Designing a minibinder for a DinB-like protein

The target is the DinB-like domain-containing protein of Actinomarinicola tropica.

Target sequence: MPEIDLSSMQPGDAAAALRSFPRRYRDAARTAATDLDGEPDEAALEEMARRPGPDGWSATDVVTAAADRLADAHDVLTRALVTDTAVPSHLTATPSQVPSGGSGTMEDALGRLDASSTRLAEVVDDADPERWTATLPVDDGGTTTPLQLLQTSVAPVVVWIREVDKVLRAVRGRPRS

Starting binder: SSEYYARRFRAAEEEMDRLERARRESGSDDDEADAAFLTALWNELFRVRRPLEEARREERRRSSSSSSSS

Structure prediction before any mutation:
Amino acid sequence: MPEIDLSSMQPGDAAAALRSFPRRYRDAARTAATDLDGEPDEAALEEMARRPGPDGWSATDVVTAAADRLADAHDVLTRALVTDTAVPSHLTATPSQVPSGGSGTMEDALGRLDASSTRLAEVVDDADPERWTATLPVDDGGTTTPLQLLQTSVAPVVVWIREVDKVLRAVRGRPRS
Amino acid sequence: SSEYYARRFRAAEEEMDRLERARRESGSDDDEADAAFLTALWNELFRVRRPLEEARREERRRSSSSSSSS
């Protein structure tokens, strides 16, 4: 998966991106499912969304990972924008893999993504602007800022919109496993 | 007015969506090129958004004041 550089993203930009993720993720899931002769039913979408792609994760796994990452970022930034709190190192880097083997549905994953994206956008909008450049310790011994944390938390979620489409297109034409 | 900037932002979103679809249809599998492509798209969207946000802040400020000035 590609790693992108969002170092120019400001807090307001991030809030807007976060608020667009529910639509962009839902569009990615629906577009790949409707390339055939009309709109598939929910069961057809869910079956396709459970199929692992070439790298070993399904489209549902991707959306679940996005929702979980933004929930983690929400919890950390809620504290870090008020006090000097330690930051988990997994939020400071782009993941190389997506956790697989979950049992949730695509619709539930999209709902959780919507909730976590929206909650994080609200935290960003409510933050004291001066806090974005505060120095925070990272639990691996390094340092970061709330702004850098926001940027690195959001960057994989941008990339994963494309990953949803890639996985669904890769599995769409295959016989059931 | 914020309506003008809202139309520009929406147009930028539509252009972004069009370019993303075209790239997906090309079958590109180059992670470095994909990263550069996505970076450019999102940075452009951020650049177009900032005037919209400023216009909306100004309208909120005027809306609070205008109720007392008329």

All structures and binding effects here are computed estimates that only experiments could confirm.

1. Q: In the binder's second helix, Trp42 packs against the target's Ala17, Arg24 and Val158, and Phe46 against its Met9 and Asp13. True or false: W42L with F46A is predicted to favor binding over the starting design. A: True, and this mutant becomes the reference for comparison. Leu42 keeps only Val158, and Ala46 only Asp13. The binder shifts, and its Glu20 pairs with target Arg24 in place of its Glu13 and Asp17. Removing two bulky rings may let the helices settle better, though neither change is tested alone.

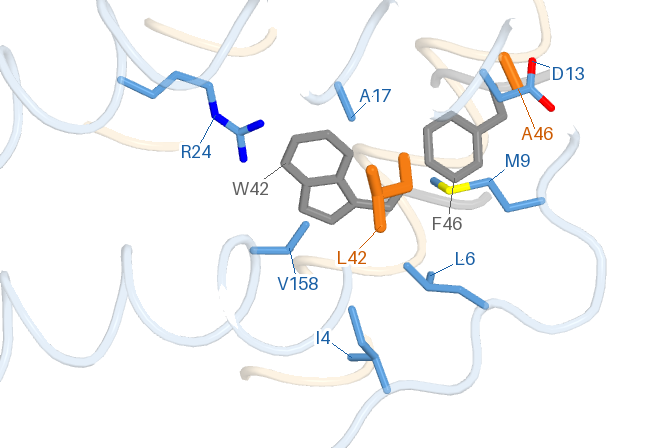
W42L and F46A near target Met9, Asp13, Ala17, Arg24 and Val158, with old side chains gray, new ones orange and target residues blue. Only one of the repeated predictions is pictured each time, with dashes for its possible hydrogen bonds; the text goes by what most predictions agree on, which may be fewer bonds.

2. Q: Binder Glu44 and Ala55, both in the second helix, have no lasting contact with the target. Do E44Y and A55R make for a weaker predicted binder? A: Not weaker, just about equivalent, so the reference stays. Tyr44 only grazes target Arg24, and Arg55 finds no regular partner. Both positions probably lie too far from the interface to matter much.

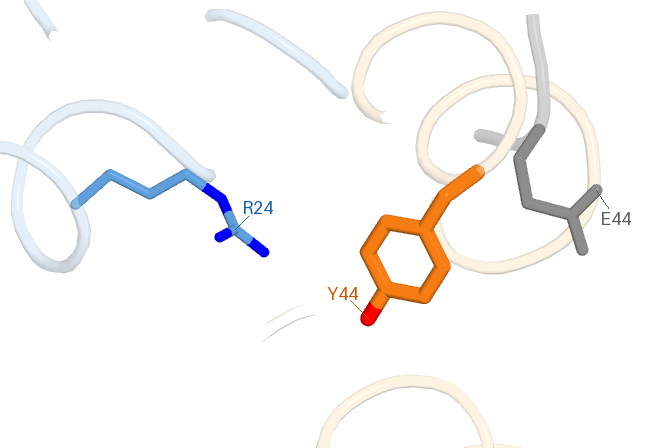
E44Y beside target Arg24.

3. Q: Binder Arg23, in the first helix, rests against target Arg162 despite their like charges. Binder Ser28, in the loop between the helices, hydrogen-bonds through its backbone to target Arg162 and Arg169. Which way does predicted affinity move with R23E and S28D? A: Sharply downward, and both changes are dropped. The mutant has no reliable bound position. Acids near target arginines look attractive, so the contacts don't explain this; perhaps extra negative charge unsettles an already acidic loop.

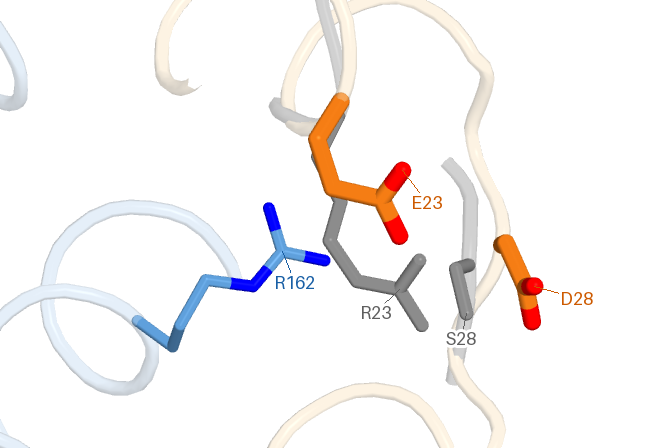
R23E and S28D with target Arg162.

4. Q: In the first helix, binder Arg24 lies against target Ala28 and Thr31 and forms a salt bridge with Asp165. In the second, binder Asp34 touches target Pro2 and pairs with Arg162 and Lys166. Would R24Y with D34E be expected to bind any differently from the reference? A: Yes, far more weakly, so neither is kept. No convincing complex emerges. Tyrosine cannot replace arginine's charge, which seems the likelier problem, although the longer Glu34 could also fit badly.

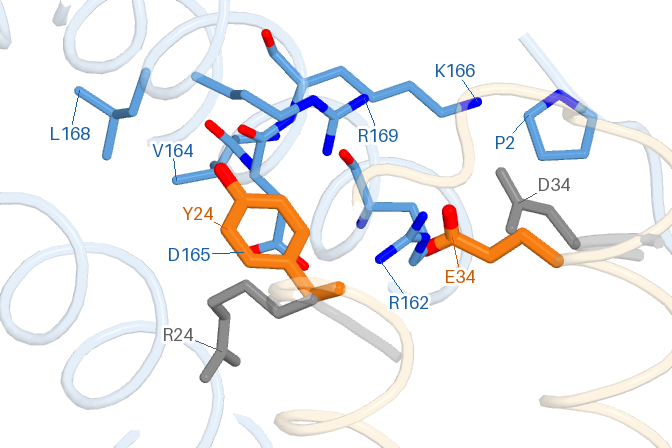
R24Y and D34E overlaid on the reference pose, near target Pro2, Arg162, Asp165 and Lys166.

5. Q: Two acids on the binder's first helix form salt bridges, Asp17 with target Arg23 and Glu20 with target Arg24. What is the predicted binding consequence of D17Y with E20I? A: Decline. It is a large one, and the reference stands. The mutant's placement is uncertain. Both replacements are uncharged, so the two target arginines probably lose partners they need.

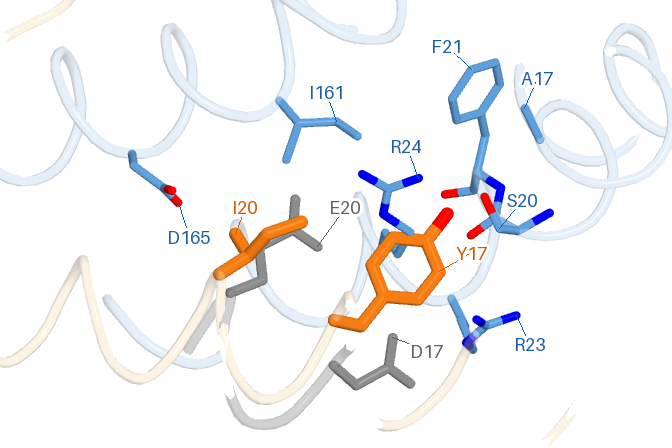
D17Y and E20I overlaid on the reference pose, near target Ser20, Arg23 and Arg24.

6. Q: Binder Glu13, in the first helix, pairs with target Arg23, while binder Arg24 pairs with target Asp165. True or false: E13L with R24Q would favor binding in the prediction. A: False; it strongly disfavors binding and is set aside. There is no dependable docked structure. Glutamine can hydrogen-bond, but like leucine it is neutral, so the loss of two salt bridges is a plausible cause.

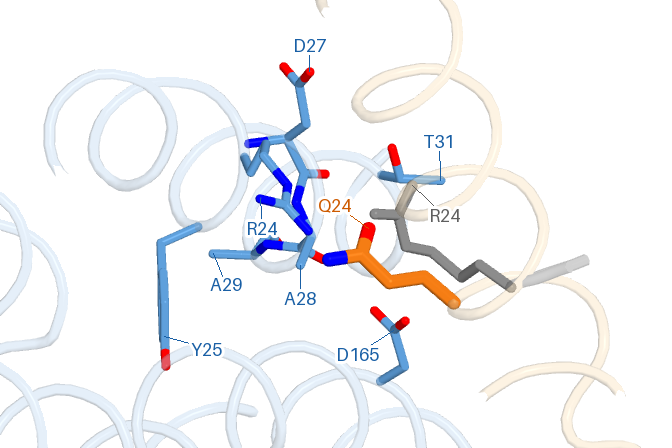
R24Q overlaid on the reference pose, near target Ala28, Thr31 and Asp165.

7. Q: Binder Arg49, in the second helix, hydrogen-bonds to the backbone of target Gly12 and forms a salt bridge with Asp13. The backbone of binder Ser28 meets target Arg162 and Arg169. Might S28D with R49D weaken predicted binding? A: Yes, greatly, and the reference is unchanged. The binder finds no clear resting place. Asp49 would face target Asp13 with the same charge, but S28D also appears in mutant 3 and may share the blame.

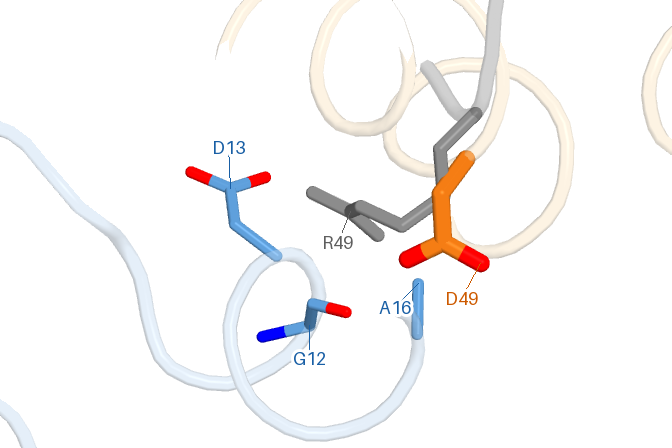
R49D near target Gly12, Asp13 and Ala16.

8. Q: Binder Ser28 makes its loop hydrogen bonds to target Arg162 and Arg169, while binder Thr39, in the second helix, just brushes target Ile4. Where does predicted affinity go with S28T and T39S? A: Far downward, so both are discarded. Ser39 packs against target Ile4, but Thr28 only skims Arg162, and binder Arg24 loses target Thr31 and its salt bridge to Asp165. The loop may need serine's particular shape, which would also fit the S28D mutants, though Ser39 cannot be cleared.

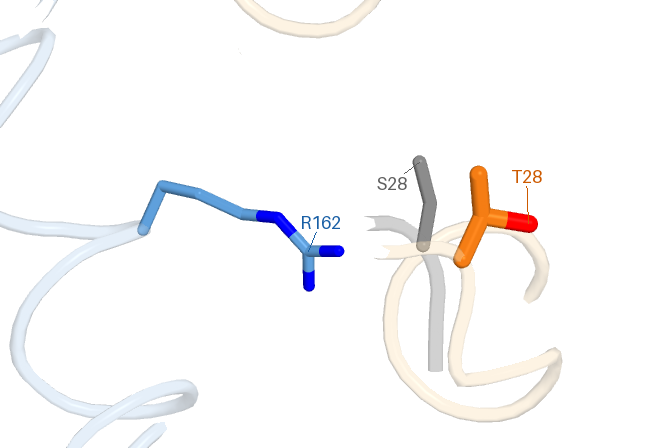
S28T beside target Arg162.

9. Q: On the first helix, binder Arg21 pairs with target Asp27, and binder Arg24 with target Asp165. Would R21K with R24I alter modelled binding? A: Yes, it becomes much weaker, and neither change goes forward. Lys21 gives up Asp27 and only grazes target Thr31. Ile24 lies against target Arg162 and Asp165 but cannot form a salt bridge, and binder Ser28 loses its hydrogen bond to Arg162. Retaining a positive charge at 21 and packing at 24 apparently does not make up for the two arginines.

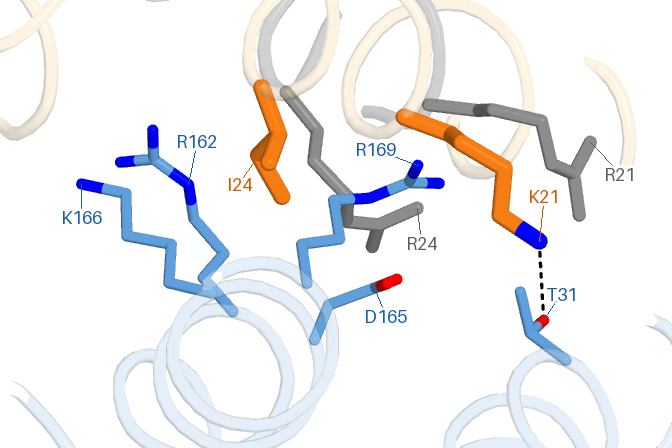
R21K and R24I, with the earlier binder overlaid on the new pose, near target Thr31, Arg162 and Asp165.

10. Q: Binder Asp31, early in the second helix, packs against target Met1 and Pro2, hydrogen-bonds to the Met1 backbone and pairs with Lys166. Binder Arg23 leans on target Arg162. What verdict describes the computed effect of R23E with D31F on binding? A: Deterioration. The drop is steep, and the reference holds. No trustworthy binding mode appears. Phenylalanine can make neither of Asp31's polar interactions, a likely cost, though R23E is also suspect after mutant 3.

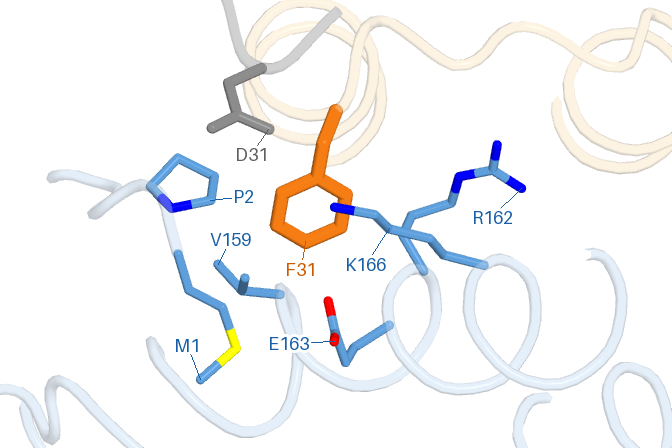
D31F near target Met1, Pro2, Arg162 and Lys166.

11. Q: Binder Leu38, in the second helix, sits against target Val158, Val159 and Arg162, and binder Asp31 holds target Met1, Pro2 and Lys166. True or false: D31N with L38K is expected to favor binding. A: False; predicted binding suffers badly, and both are left behind. The complex is poorly defined. Lys38 would put a positive charge beside two valines and an arginine, while Asn31 keeps aspartate's shape without its charge. Either could be responsible.

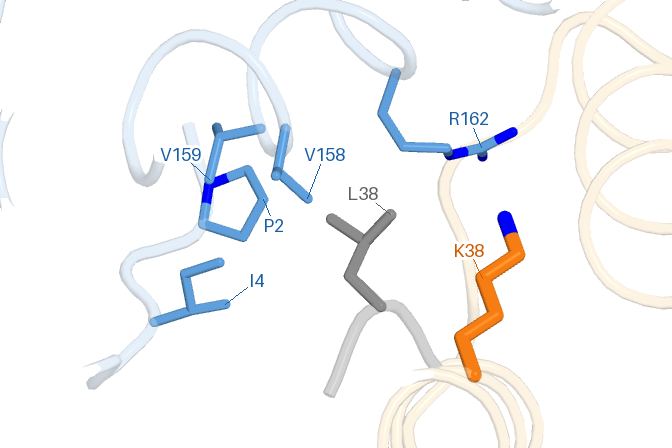
L38K overlaid on the reference pose, near target Val158, Val159 and Arg162.

12. Q: Binder Glu20 pairs with target Arg24, and binder Arg49 grips target Gly12 and Asp13. Could you tell me whether E20V with R49H gives a weaker predicted binder? A: Yes, a much weaker one, so the reference remains. Its position on the target is unresolved. Valine has no charge, and histidine is shorter than arginine and mostly neutral, so both salt bridges are probably lost.

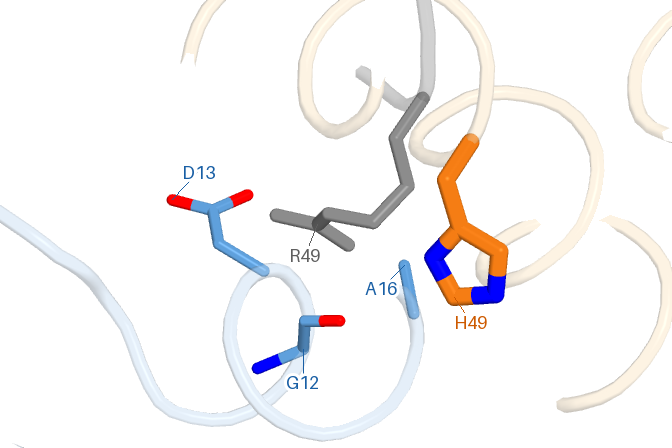
R49H near target Gly12, Asp13 and Ala16.

13. Q: Binder Asp34 touches target Pro2 and pairs with Arg162 and Lys166. Further along the second helix, binder Leu41 grazes target Arg24. In which direction do D34Y and L41I move predicted affinity? A: Upward, and this mutant becomes the reference. Tyr34 packs against target Pro2 and Arg162, while Ile41 makes no consistent contact. Binder Asp31 now pairs with Arg162, and binder Arg23 is no longer close to that like charge. Binder Phe9 gains target Ala16, and binder Leu38 reaches target Ile4. A broad ring plausibly suits proline and arginine surfaces, especially with a nearby acid taking over the salt bridge, but Ile41 may contribute too.

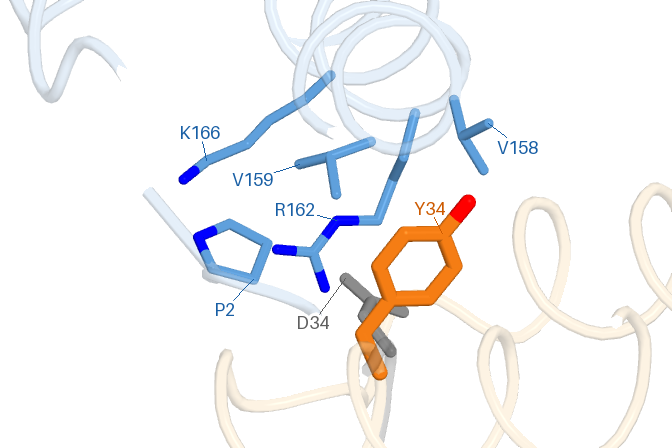
D34Y near target Pro2, Arg162 and Lys166.

14. Q: In the second helix, binder Leu45 has no regular target partner, while binder Arg49 touches target Gly12 and pairs with Asp13. Would L45V with R49D be expected to bind differently from the reference? A: Yes, far more weakly, and both are rejected. No well-defined complex forms. As in mutant 7, repulsion from target Asp13 is a reasonable explanation, though valine is also a poorer helix former than leucine.

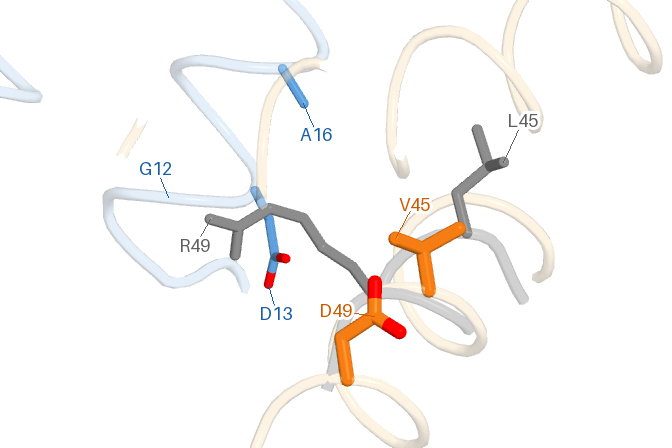
L45V and R49D overlaid on the reference pose, near target Gly12, Asp13 and Ala16.

15. Q: Binder Met16, in the first helix, makes no sustained target contact, while binder Leu38 nestles against target Ile4, Val158 and Val159. What do M16L and L38A do to predicted binding? A: Weaken. The effect is large, so the reference stays. Leu16 likewise stays clear of the target, and Ala38 only brushes Val158. Binder Leu42 picks up target Leu6, Ala17 and Val158, but binder Phe9 loses Ala16 and binder Arg49 loses its salt bridge. Alanine is probably too small for this hydrophobic patch.

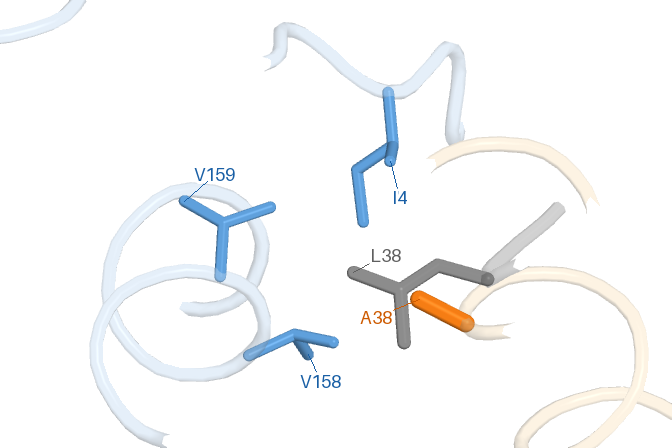
L38A near target Ile4, Val158 and Val159.

The best design overall is mutant 13, carrying D34Y, L41I, W42L and F46A. It is predicted to bind far better than the starting design, with a confidently modelled interface.

Final binder: SSEYYARRFRAAEEEMDRLERARRESGSDDDEAYAAFLTAILNELARVRRPLEEARREERRRSSSSSSSS

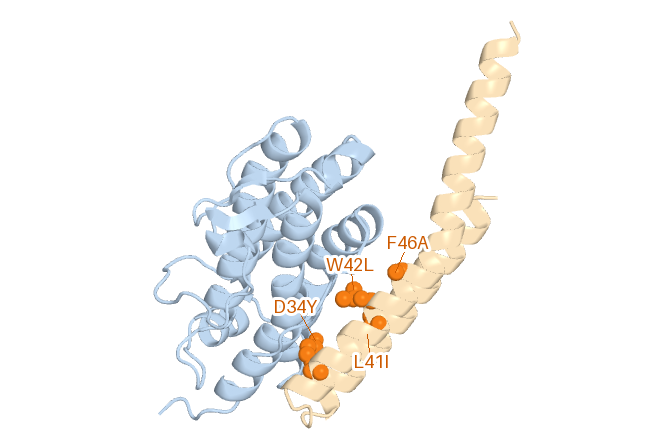
The final complex, with the target pale blue, the binder pale orange and side chains that differ from the start as orange spheres.

What does this target want from a binder? Because every change comes paired with another, lessons about single positions are inferences. The predictions favor a hydrophobic center, with binder Leu38 against target Ile4, Val158 and Val159, and an aromatic ring at binder 34 against target Pro2 and Arg162. They also favor smaller side chains at binder 42 and 46 over the original pair of rings.

Around that center, the predictions favor matched charges. Binder acids at 13 and 17 meet target Arg23, the acid at 20 meets target Arg24, and the one at 31 meets target Arg162. Binder arginines belong at 21 for target Asp27, at 24 beside target Ala28 and Asp165, and at 49 and 50 for target Asp13, although 50 is never varied. The changes to avoid, going by these predictions, are neutralizing or reversing those charges, shrinking or charging Leu38, replacing Ser28 in the loop and putting an acid at binder 23.